Antibody Fv mutants against a DUF4926 domain-containing protein from Cyanophyceae

Target sequence: MNDIKLHDIVALTENMKIPQFMTYKEIILPRGQVGTVVENYEQGKAFEVEFANKNGQTYALISLELEKLMLLHTD

Starting Fv, with VH and VL each numbered sequentially: VH: QVQLVQSGAEVKKPGASVKVSCKGSGYTFTDFLMHWVRQAPGQRLEWIGEIDPEDGETKYNQKFKGRVTLTVDISASTAYMELSSLRSEDTAVYYCARNEEQVPMAIWGQGTLVTVSS VL: DVVMTQSPLSLPVTPGEPASISCRSSQSLKYDGLNQSLNWYLQKPGQSPQLLIYGAFKRASGVPDRFSGSGSGTDFTLKISRVEAEDVGVYYCMQYLETPFTFGQGTKVEIK

Backbone model:
């Protein structure tokens, strides 16, 4: 199994052009942007990652392959 | 329980206007975009436009050439679609549909039949 | 406008058999990663459309796991692993990459 699990804190390994939460407008998330794993797919090969602002409001909720993520914290 | 309840069927003559309402309940009305879609008999679904209830910002399908106006009444939690200069080909079922988080048009109203005939 | 093309347009099925519906877009619907601006809807006879699949592969709440979506870019597939009588109706794909949002022609699934 791979290292990343549900609820882990992760960072993007590259810039990502993605749809913004609730509006589907395009935004750019920079390399190093920190998010939280909220779902896993394909037996740990892909993940749903939540990105939230300082107020805890979700601004992006995106599906990413394992190689686009770097583990920062587990549990 | 999230619900979208639309106004009843309308019969109109060519050249008239129609205003269809869509009342949202069970959620904070201003948090989610509202879309309007129609389906003529035997035809595919056709997007008309969307409105952001928080600020009234709209986007329209250019096919309707300024004949459509989308509005909201925040205090009534109701969205409206007005279509003017009606033609017989505007006969269709008109739907409102609300976004959910990352998902456009996730929750749909029951539909409103608008019939345009002389 | 992004053109959405479905096939087949009519799909007679026997209950218990698998079914597969194709949707092709005139341009890529992919964002970076696995994010794709493609929904699948079922419109049962006399009813409003109901969301089945969003983001090309994610099942909406309450949708049975016999429904699955796959595909990327311009080619997408909806599969029903074992068709049930309640699955009859017209299936539509929809793109939401850019306005106007556009639908496929529909695929009518019916019991033969």
């Amino acid at each position: 199994m791979n290292d990343i699990k549900l609820h882990d804190i992760v960072a993007l390994t590259e810039n990502m052009k993605i749809p913004q939460f609730m509006t589907y407008k395009e935004i750019i998330l920079p390399r190093g942007q920190v998010g939280t794993v909220v779902e896993n797919y394909e037996q740990g090969k892909a993940f749903e990652v939540e990105f939230a602002n300082k107020n805890g409001q979700t601004y992006a909720l995106i599906s990413l392959e394992l190689e686009k993520l770097m583990l920062l914290h587990t549990d | 329980q999230v619900q979208l309840v639309q106004s009843g069927a309308e019969v109109k003559k060519p050249g008239a206007s129609v205003k269809v309402s869509c009342k949202g309940s069970g959620y904070t009305f201003t948090d989610f975009l509202m879309h309007w879609v129609r389906q003529a008999p035997g035809q595919r679904l056709e997007w008309i436009g969307e409105i952001d209830p928080e600020d009234g910002e709209t986007k329209y399908n250019q096919k309707f050439k300024g004949r459509v106006t989308l509005t909201v009444d925040i205090s009534a939690s109701t969205a409206y679609m007005e279509l003017s200069s009606l033609r017989s080909e505007d006969t269709a079922v008109y739907y409102c549909a609300r976004n959910e988080e990352q998902v456009p048009m996730a929750i749909w109203g029951q539909g409103t039949l608008v019939t345009v005939s002389s | 406008d992004v053109v959405m093309t479905q096939s087949p347009l009519s799909l007679p099925v026997t209950p218990g058999e698998p079914a597969s519906i194709s949707c092709r877009s005139s341009q890529s619907l992919k964002y970076d990663g696995l994010n794709q601006s493609l929904n699948w809807y079922l419109q049962k006879p006399g009813q409003s459309p109901q969301l089945l699949i969003y983001g090309a592969f994610k099942r909406a709440s309450g949708v049975p796991d016999r429904f699955s979506g796959s595909g990327s870019g311009t080619d997408f597939t909806l599969k029903i692993s074992r068709v049930e009588a309640e699955d009859v109706g017209v299936y539509y794909c929809m793109q939401y990459l850019e306005t106007p949002f556009t639908f496929g022609q529909g695929t009518k699934v019916e019991i033969k």

All structures and outcomes here are computed predictions, and none has been confirmed by experiment.

1. VH Glu101 rests against target Phe21. What does mutating glutamate 101 to tyrosine do? Result: The mutant is a poorer predicted binder, so the starting design stays. Tyrosine cannot be placed reliably, which leaves the cause unclear.

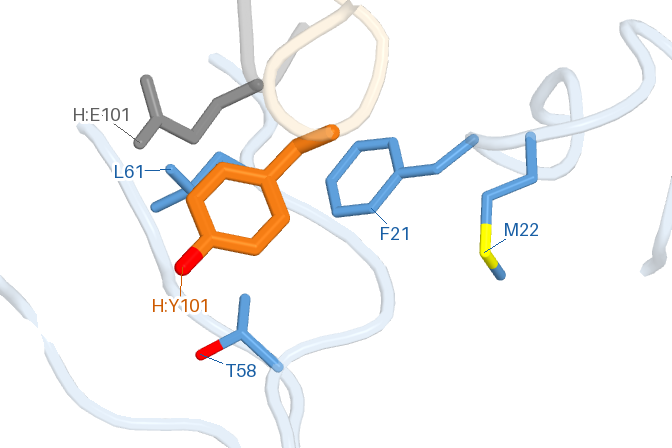
VH glutamate 101 to tyrosine, with the old side chain gray, the new one orange, and target Phe21, Met22, Thr58 and Leu61 blue. Dashes in these pictures mark polar contacts in a single prediction; the text goes by what most predictions agree on, which may be fewer bonds.

2. VL Tyr31 touches target Lys17, Ile18, Pro19 and Glu26 and hydrogen-bonds to the Tyr24 backbone. What if VL tyrosine 31 to phenylalanine is paired with VH glutamate 101 to arginine, beside target Phe21? Result: A predicted gain, and both mutations are carried forward. VH Arg101 reaches target Leu61 as well as Phe21. VL Phe31 gives up the hydrogen bond but keeps the other contacts, and VH Gln102 gains a backbone hydrogen bond to target Tyr24. Arginine may suit this acidic target better than glutamate, but either mutation could be responsible.

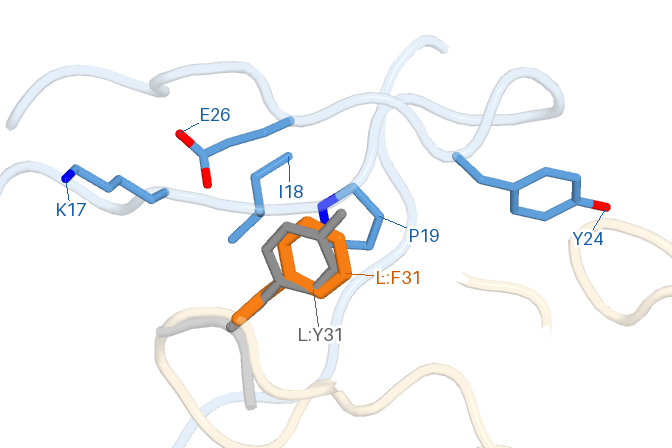
VL tyrosine 31 to phenylalanine, with target Lys17, Ile18, Pro19, Tyr24 and Glu26.

3. VH Met105 has no consistent contact with the target. How does methionine 105 to isoleucine fare? Result: Predicted binding is essentially unchanged, and methionine stays. Isoleucine also makes no lasting contact, and VH Gln102 loses its backbone bond to target Tyr24 at no evident cost.

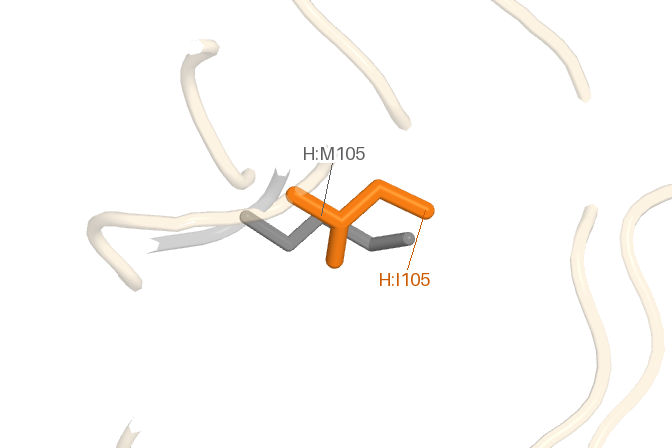
VH methionine 105 to isoleucine, with no target residue near enough to draw.

4. VH Gln102 touches target Phe21 and Leu61 and hydrogen-bonds to Tyr24 and Glu48. VL Asp32 lies against target Met16 and Lys17, bonding to the latter's backbone. What follows from VH glutamine 102 to tyrosine with VL aspartate 32 to arginine? Result: A large predicted loss, and neither is kept. The new residues have no dependable placement. Added bulk or reversed charge may disrupt the hydrogen bonds.

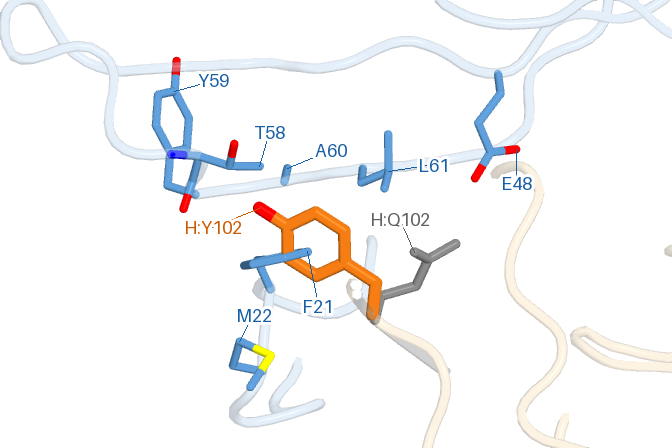
VH glutamine 102 to tyrosine, overlaid on the earlier pose, near target Phe21, Met22, Glu48 and Leu61.

5. VH Val103 only grazes target Tyr24. What is the effect of valine 103 to serine? Result: Predicted binding is level with the best design so far, which stands. Serine grazes the same residue. VH Arg101 trades target Leu61 for a hydrogen bond to Thr58, while VH Gln102 loses target Phe21 and its backbone bond to Tyr24. These shifts may cancel out.

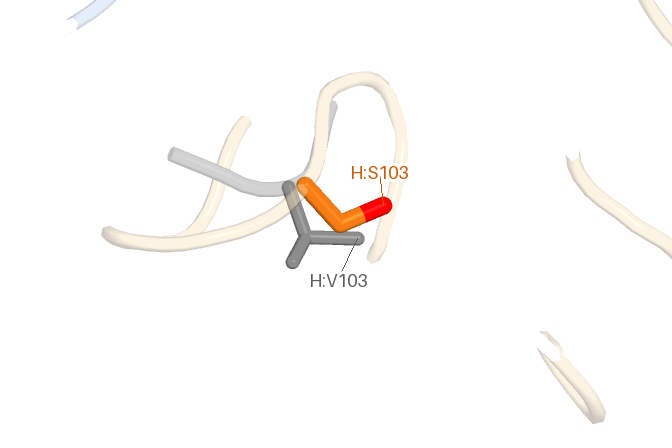
VH valine 103 to serine, with no target residue near enough to draw.

6. VL Tyr96 leans on target Tyr24. What about VL tyrosine 96 to serine together with VH glutamine 102 to tyrosine, beside target Phe21 and Leu61? Result: This mutant is expected to be a much weaker binder and is set aside. Its contacts are uncertain. Both mutants carrying VH Tyr102 fare badly, which casts suspicion on that ring, though it is never tested alone.

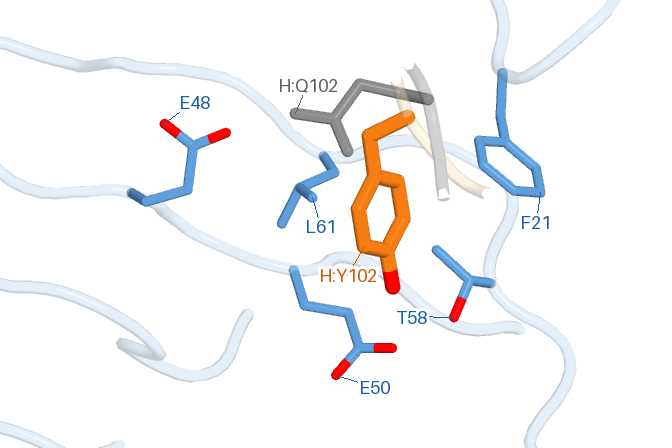
VH glutamine 102 to tyrosine, with target Phe21, Glu48, Glu50, Thr58 and Leu61.

7. VL Phe31 covers target Lys17, Ile18, Pro19 and Glu26, while VL Leu34 touches target Ser63 and Glu65 and pairs backbones with Ser63. How do phenylalanine 31 to leucine and leucine 34 to aspartate fare together? Result: They make a far poorer predicted binder and are dropped. Neither residue is placed with confidence. Losing the ring may matter, and aspartate could repel target Glu65.

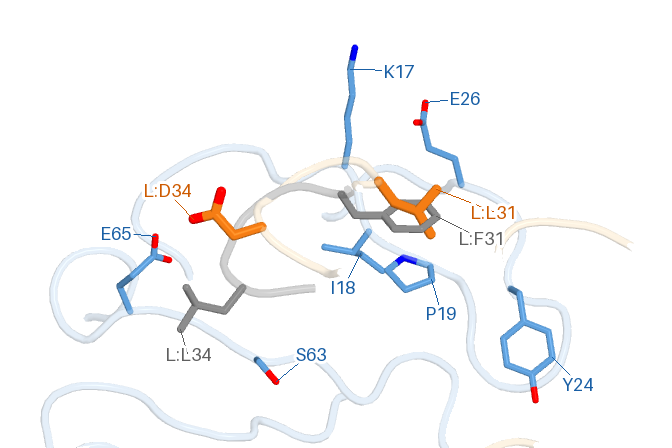
VL phenylalanine 31 to leucine and leucine 34 to aspartate, overlaid on the earlier pose, near target Lys17, Pro19, Ser63 and Glu65.

8. What does VL leucine 34 to tryptophan do alone, at that same site on target Ser63 and Glu65? Result: The predicted loss is large, so leucine remains. No reliable arrangement emerges, but the bulky ring may leave too little room for the backbones to pair.

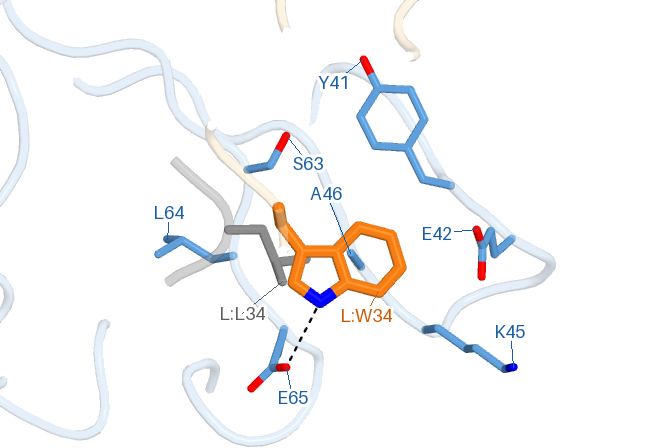
VL leucine 34 to tryptophan, near target Tyr41, Ser63, Leu64 and Glu65.

9. VH Pro104 sits against target Tyr24. What happens with proline 104 to serine? Result: A much weaker binder is expected, and proline stays. Serine's position is uncertain. Proline probably supplies both a nonpolar surface for the target's ring and a constraint on the CDR-H3 loop, neither of which serine offers.

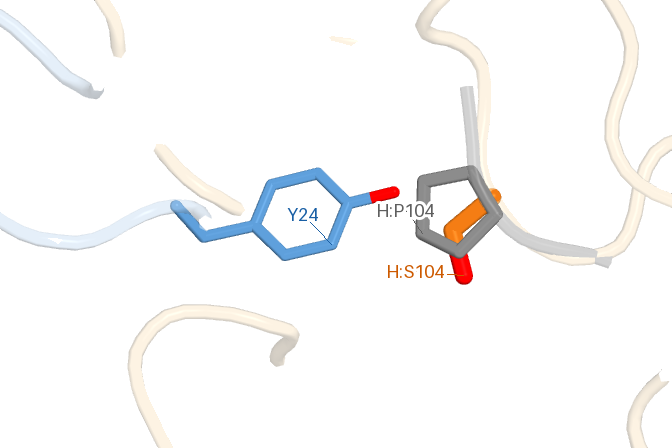
VH proline 104 to serine, overlaid on the earlier pose, with target Tyr24.

10. VL Phe31 has both Lys17 and Glu26 among its target neighbours. What comes of phenylalanine 31 to arginine? Result: A large predicted loss, so phenylalanine is retained. Arginine has no well-defined placement. Any attraction to target Glu26 seems insufficient to replace a flat ring against Ile18 and Pro19.

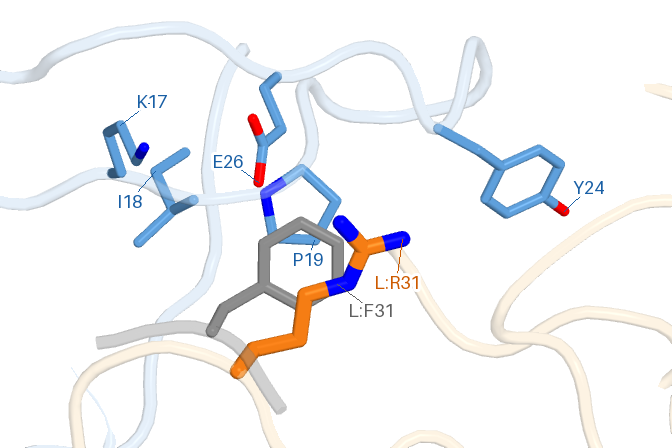
VL phenylalanine 31 to arginine, with target Lys17, Ile18, Pro19, Tyr24 and Glu26.

11. VL Leu97 just brushes target Tyr24. How does leucine 97 to tyrosine compare? Result: The mutant is a better predicted binder and becomes the best design so far. Tyrosine makes only glancing contact with target Glu26, and VH Gln102 loses its backbone bond to target Tyr24. These contacts do not explain the gain.

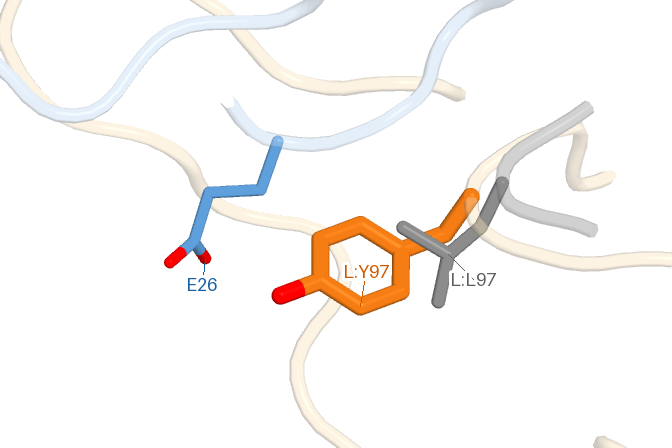
VL leucine 97 to tyrosine, with target Glu26.

12. VL Lys58 touches target Tyr41, forms a salt bridge with Glu48 and hydrogen-bonds to Ser63. What if VL lysine 58 to tryptophan accompanies VH proline 104 to tyrosine, next to target Tyr24? Result: The pair is expected to give a far weaker binder and is discarded. Neither ring is reliably located. Losing the salt bridge, the proline or both could account for this.

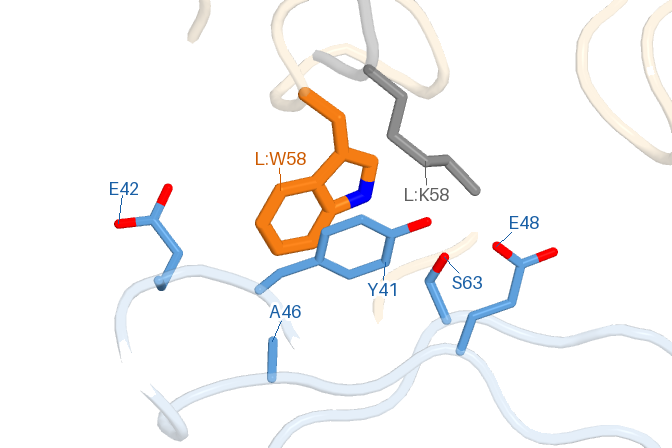
VL lysine 58 to tryptophan, near target Tyr41, Glu48 and Ser63.

13. VH Leu33 contacts target Met22. Where does leucine 33 to tyrosine lead? Result: Predicted binding is about the same, so leucine stays. Tyrosine keeps that contact, suggesting either side chain can serve. VH Lys59 also comes close to the like-charged target Lys25, which might offset any benefit.

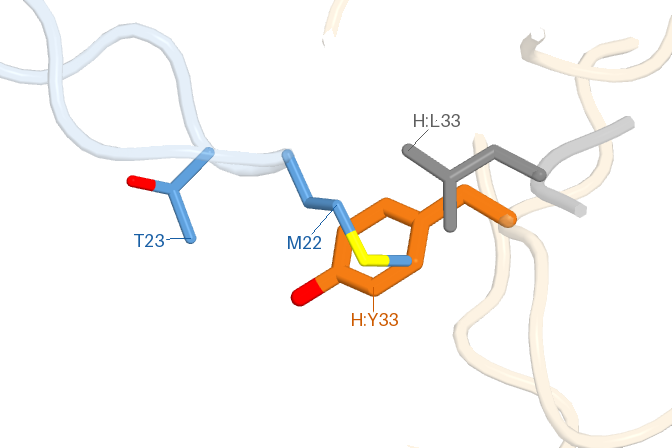
VH leucine 33 to tyrosine, with target Met22 and Thr23.

14. What does VL phenylalanine 31 to leucine do by itself, where the ring meets target Lys17, Ile18, Pro19 and Glu26? Result: It gives a far poorer predicted binder and is not kept. Leucine retains only target Pro19, while VL Lys58 loses target Tyr41 and VL Tyr96 loses target Tyr24. New contacts from VH Phe32 to target Met22 and VH Leu33 to target Tyr24 do not compensate. The site appears to need the ring's breadth as well as its hydrophobicity.

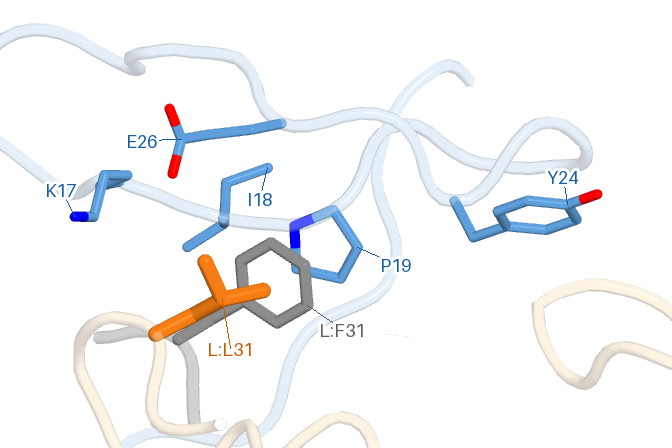
VL phenylalanine 31 to leucine, with target Lys17, Ile18, Pro19, Tyr24 and Glu26.

15. VL Asn35 touches target Pro19, Ile62 and Ser63 and hydrogen-bonds to the Ser63 backbone. How does VL asparagine 35 to tyrosine combine with VL phenylalanine 31 to leucine? Result: Another large predicted loss, with uncertain contacts, and both are dropped. The leucine alone could explain it, so tyrosine's effect is unknown.

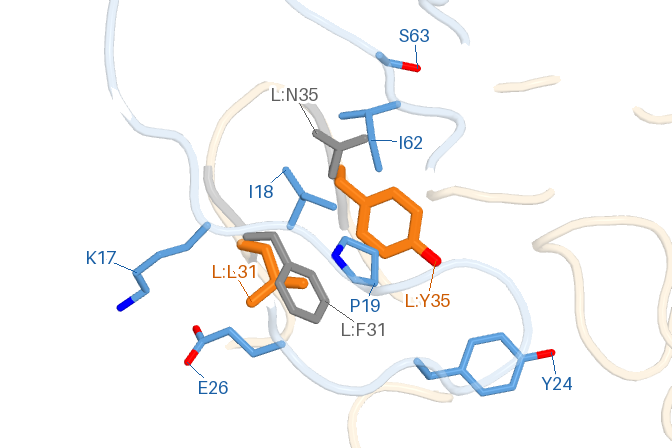
VL phenylalanine 31 to leucine and asparagine 35 to tyrosine, near target Lys17, Pro19, Ile62 and Ser63.

16. VH Val103 still skims target Tyr24. What does valine 103 to serine do in the best design so far? Result: The mutant is expected to be a stronger binder and is kept. Serine makes a backbone hydrogen bond to target Tyr24. VH Phe32 and Asn99 gain contact with target Met22, the asparagine also bonding to its backbone. Target Tyr24 loses its bond to VH Asn99 and its contact with VL Phe101, and VH Gln102 leaves target Phe21. The smaller residue may let CDR-H3 settle differently. Since this mutation is neutral in mutant 5, its benefit may depend on VL Tyr97.

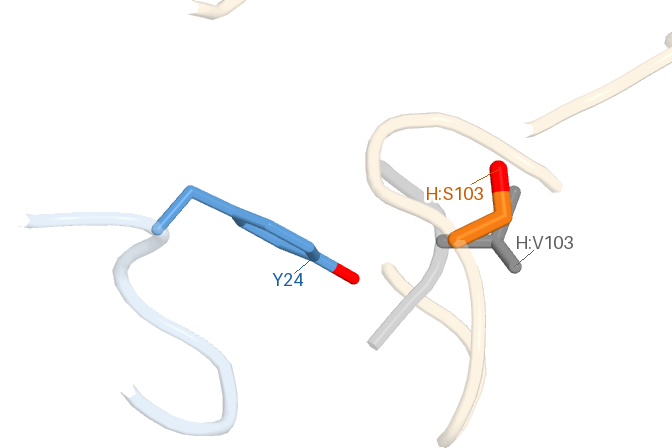
VH valine 103 to serine, with target Tyr24.

Mutant 16 is the best overall, a far better predicted binder than the start, with a confidently modelled interface. It carries VH glutamate 101 to arginine and valine 103 to serine, plus VL tyrosine 31 to phenylalanine and leucine 97 to tyrosine.

Final sequence: VH: QVQLVQSGAEVKKPGASVKVSCKGSGYTFTDFLMHWVRQAPGQRLEWIGEIDPEDGETKYNQKFKGRVTLTVDISASTAYMELSSLRSEDTAVYYCARNERQSPMAIWGQGTLVTVSS VL: DVVMTQSPLSLPVTPGEPASISCRSSQSLKFDGLNQSLNWYLQKPGQSPQLLIYGAFKRASGVPDRFSGSGSGTDFTLKISRVEAEDVGVYYCMQYYETPFTFGQGTKVEIK

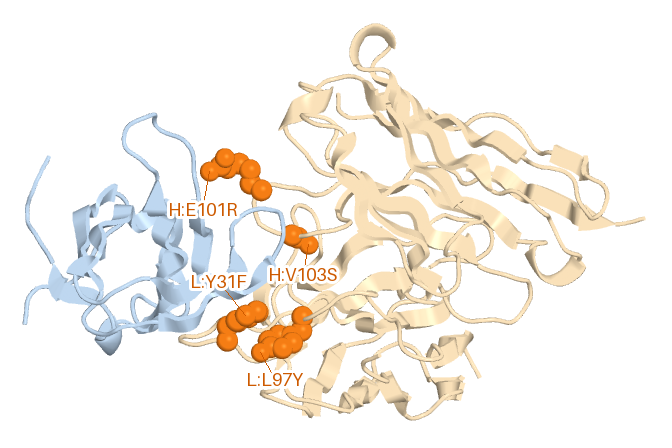
The final complex, with the target pale blue, the binder pale orange and side chains that differ from the start as orange spheres.

What does this target want from a binder? In VL, the predictions favor an aromatic ring at 31 against target Lys17 to Pro19, flanked by Asp32, Leu34 and Asn35, which bond to the target backbone at Lys17 and Ser63. VL Lys58 offers a positive charge to target Glu48, VL Tyr96 meets target Tyr24, and tyrosine is favored at VL 97 for unclear reasons.

In VH, they favor proline at 104 and, in the final setting, a small serine at 103, both at target Tyr24. VH Arg101 ends up against target Phe21, with a salt bridge to Glu50 and a hydrogen bond to Thr58. VH Gln102 rests on target Leu61, and VH Phe32, Leu33 and Asn99 gather around target Met22.

The predictions argue against leucine or arginine at VL 31, tryptophan at VL 34, tyrosine at VH 101 and serine at VH 104. Replacing VH Gln102 or VL Asp32, Asn35, Lys58 or Tyr96 also calls for caution, though that evidence comes only from paired mutations.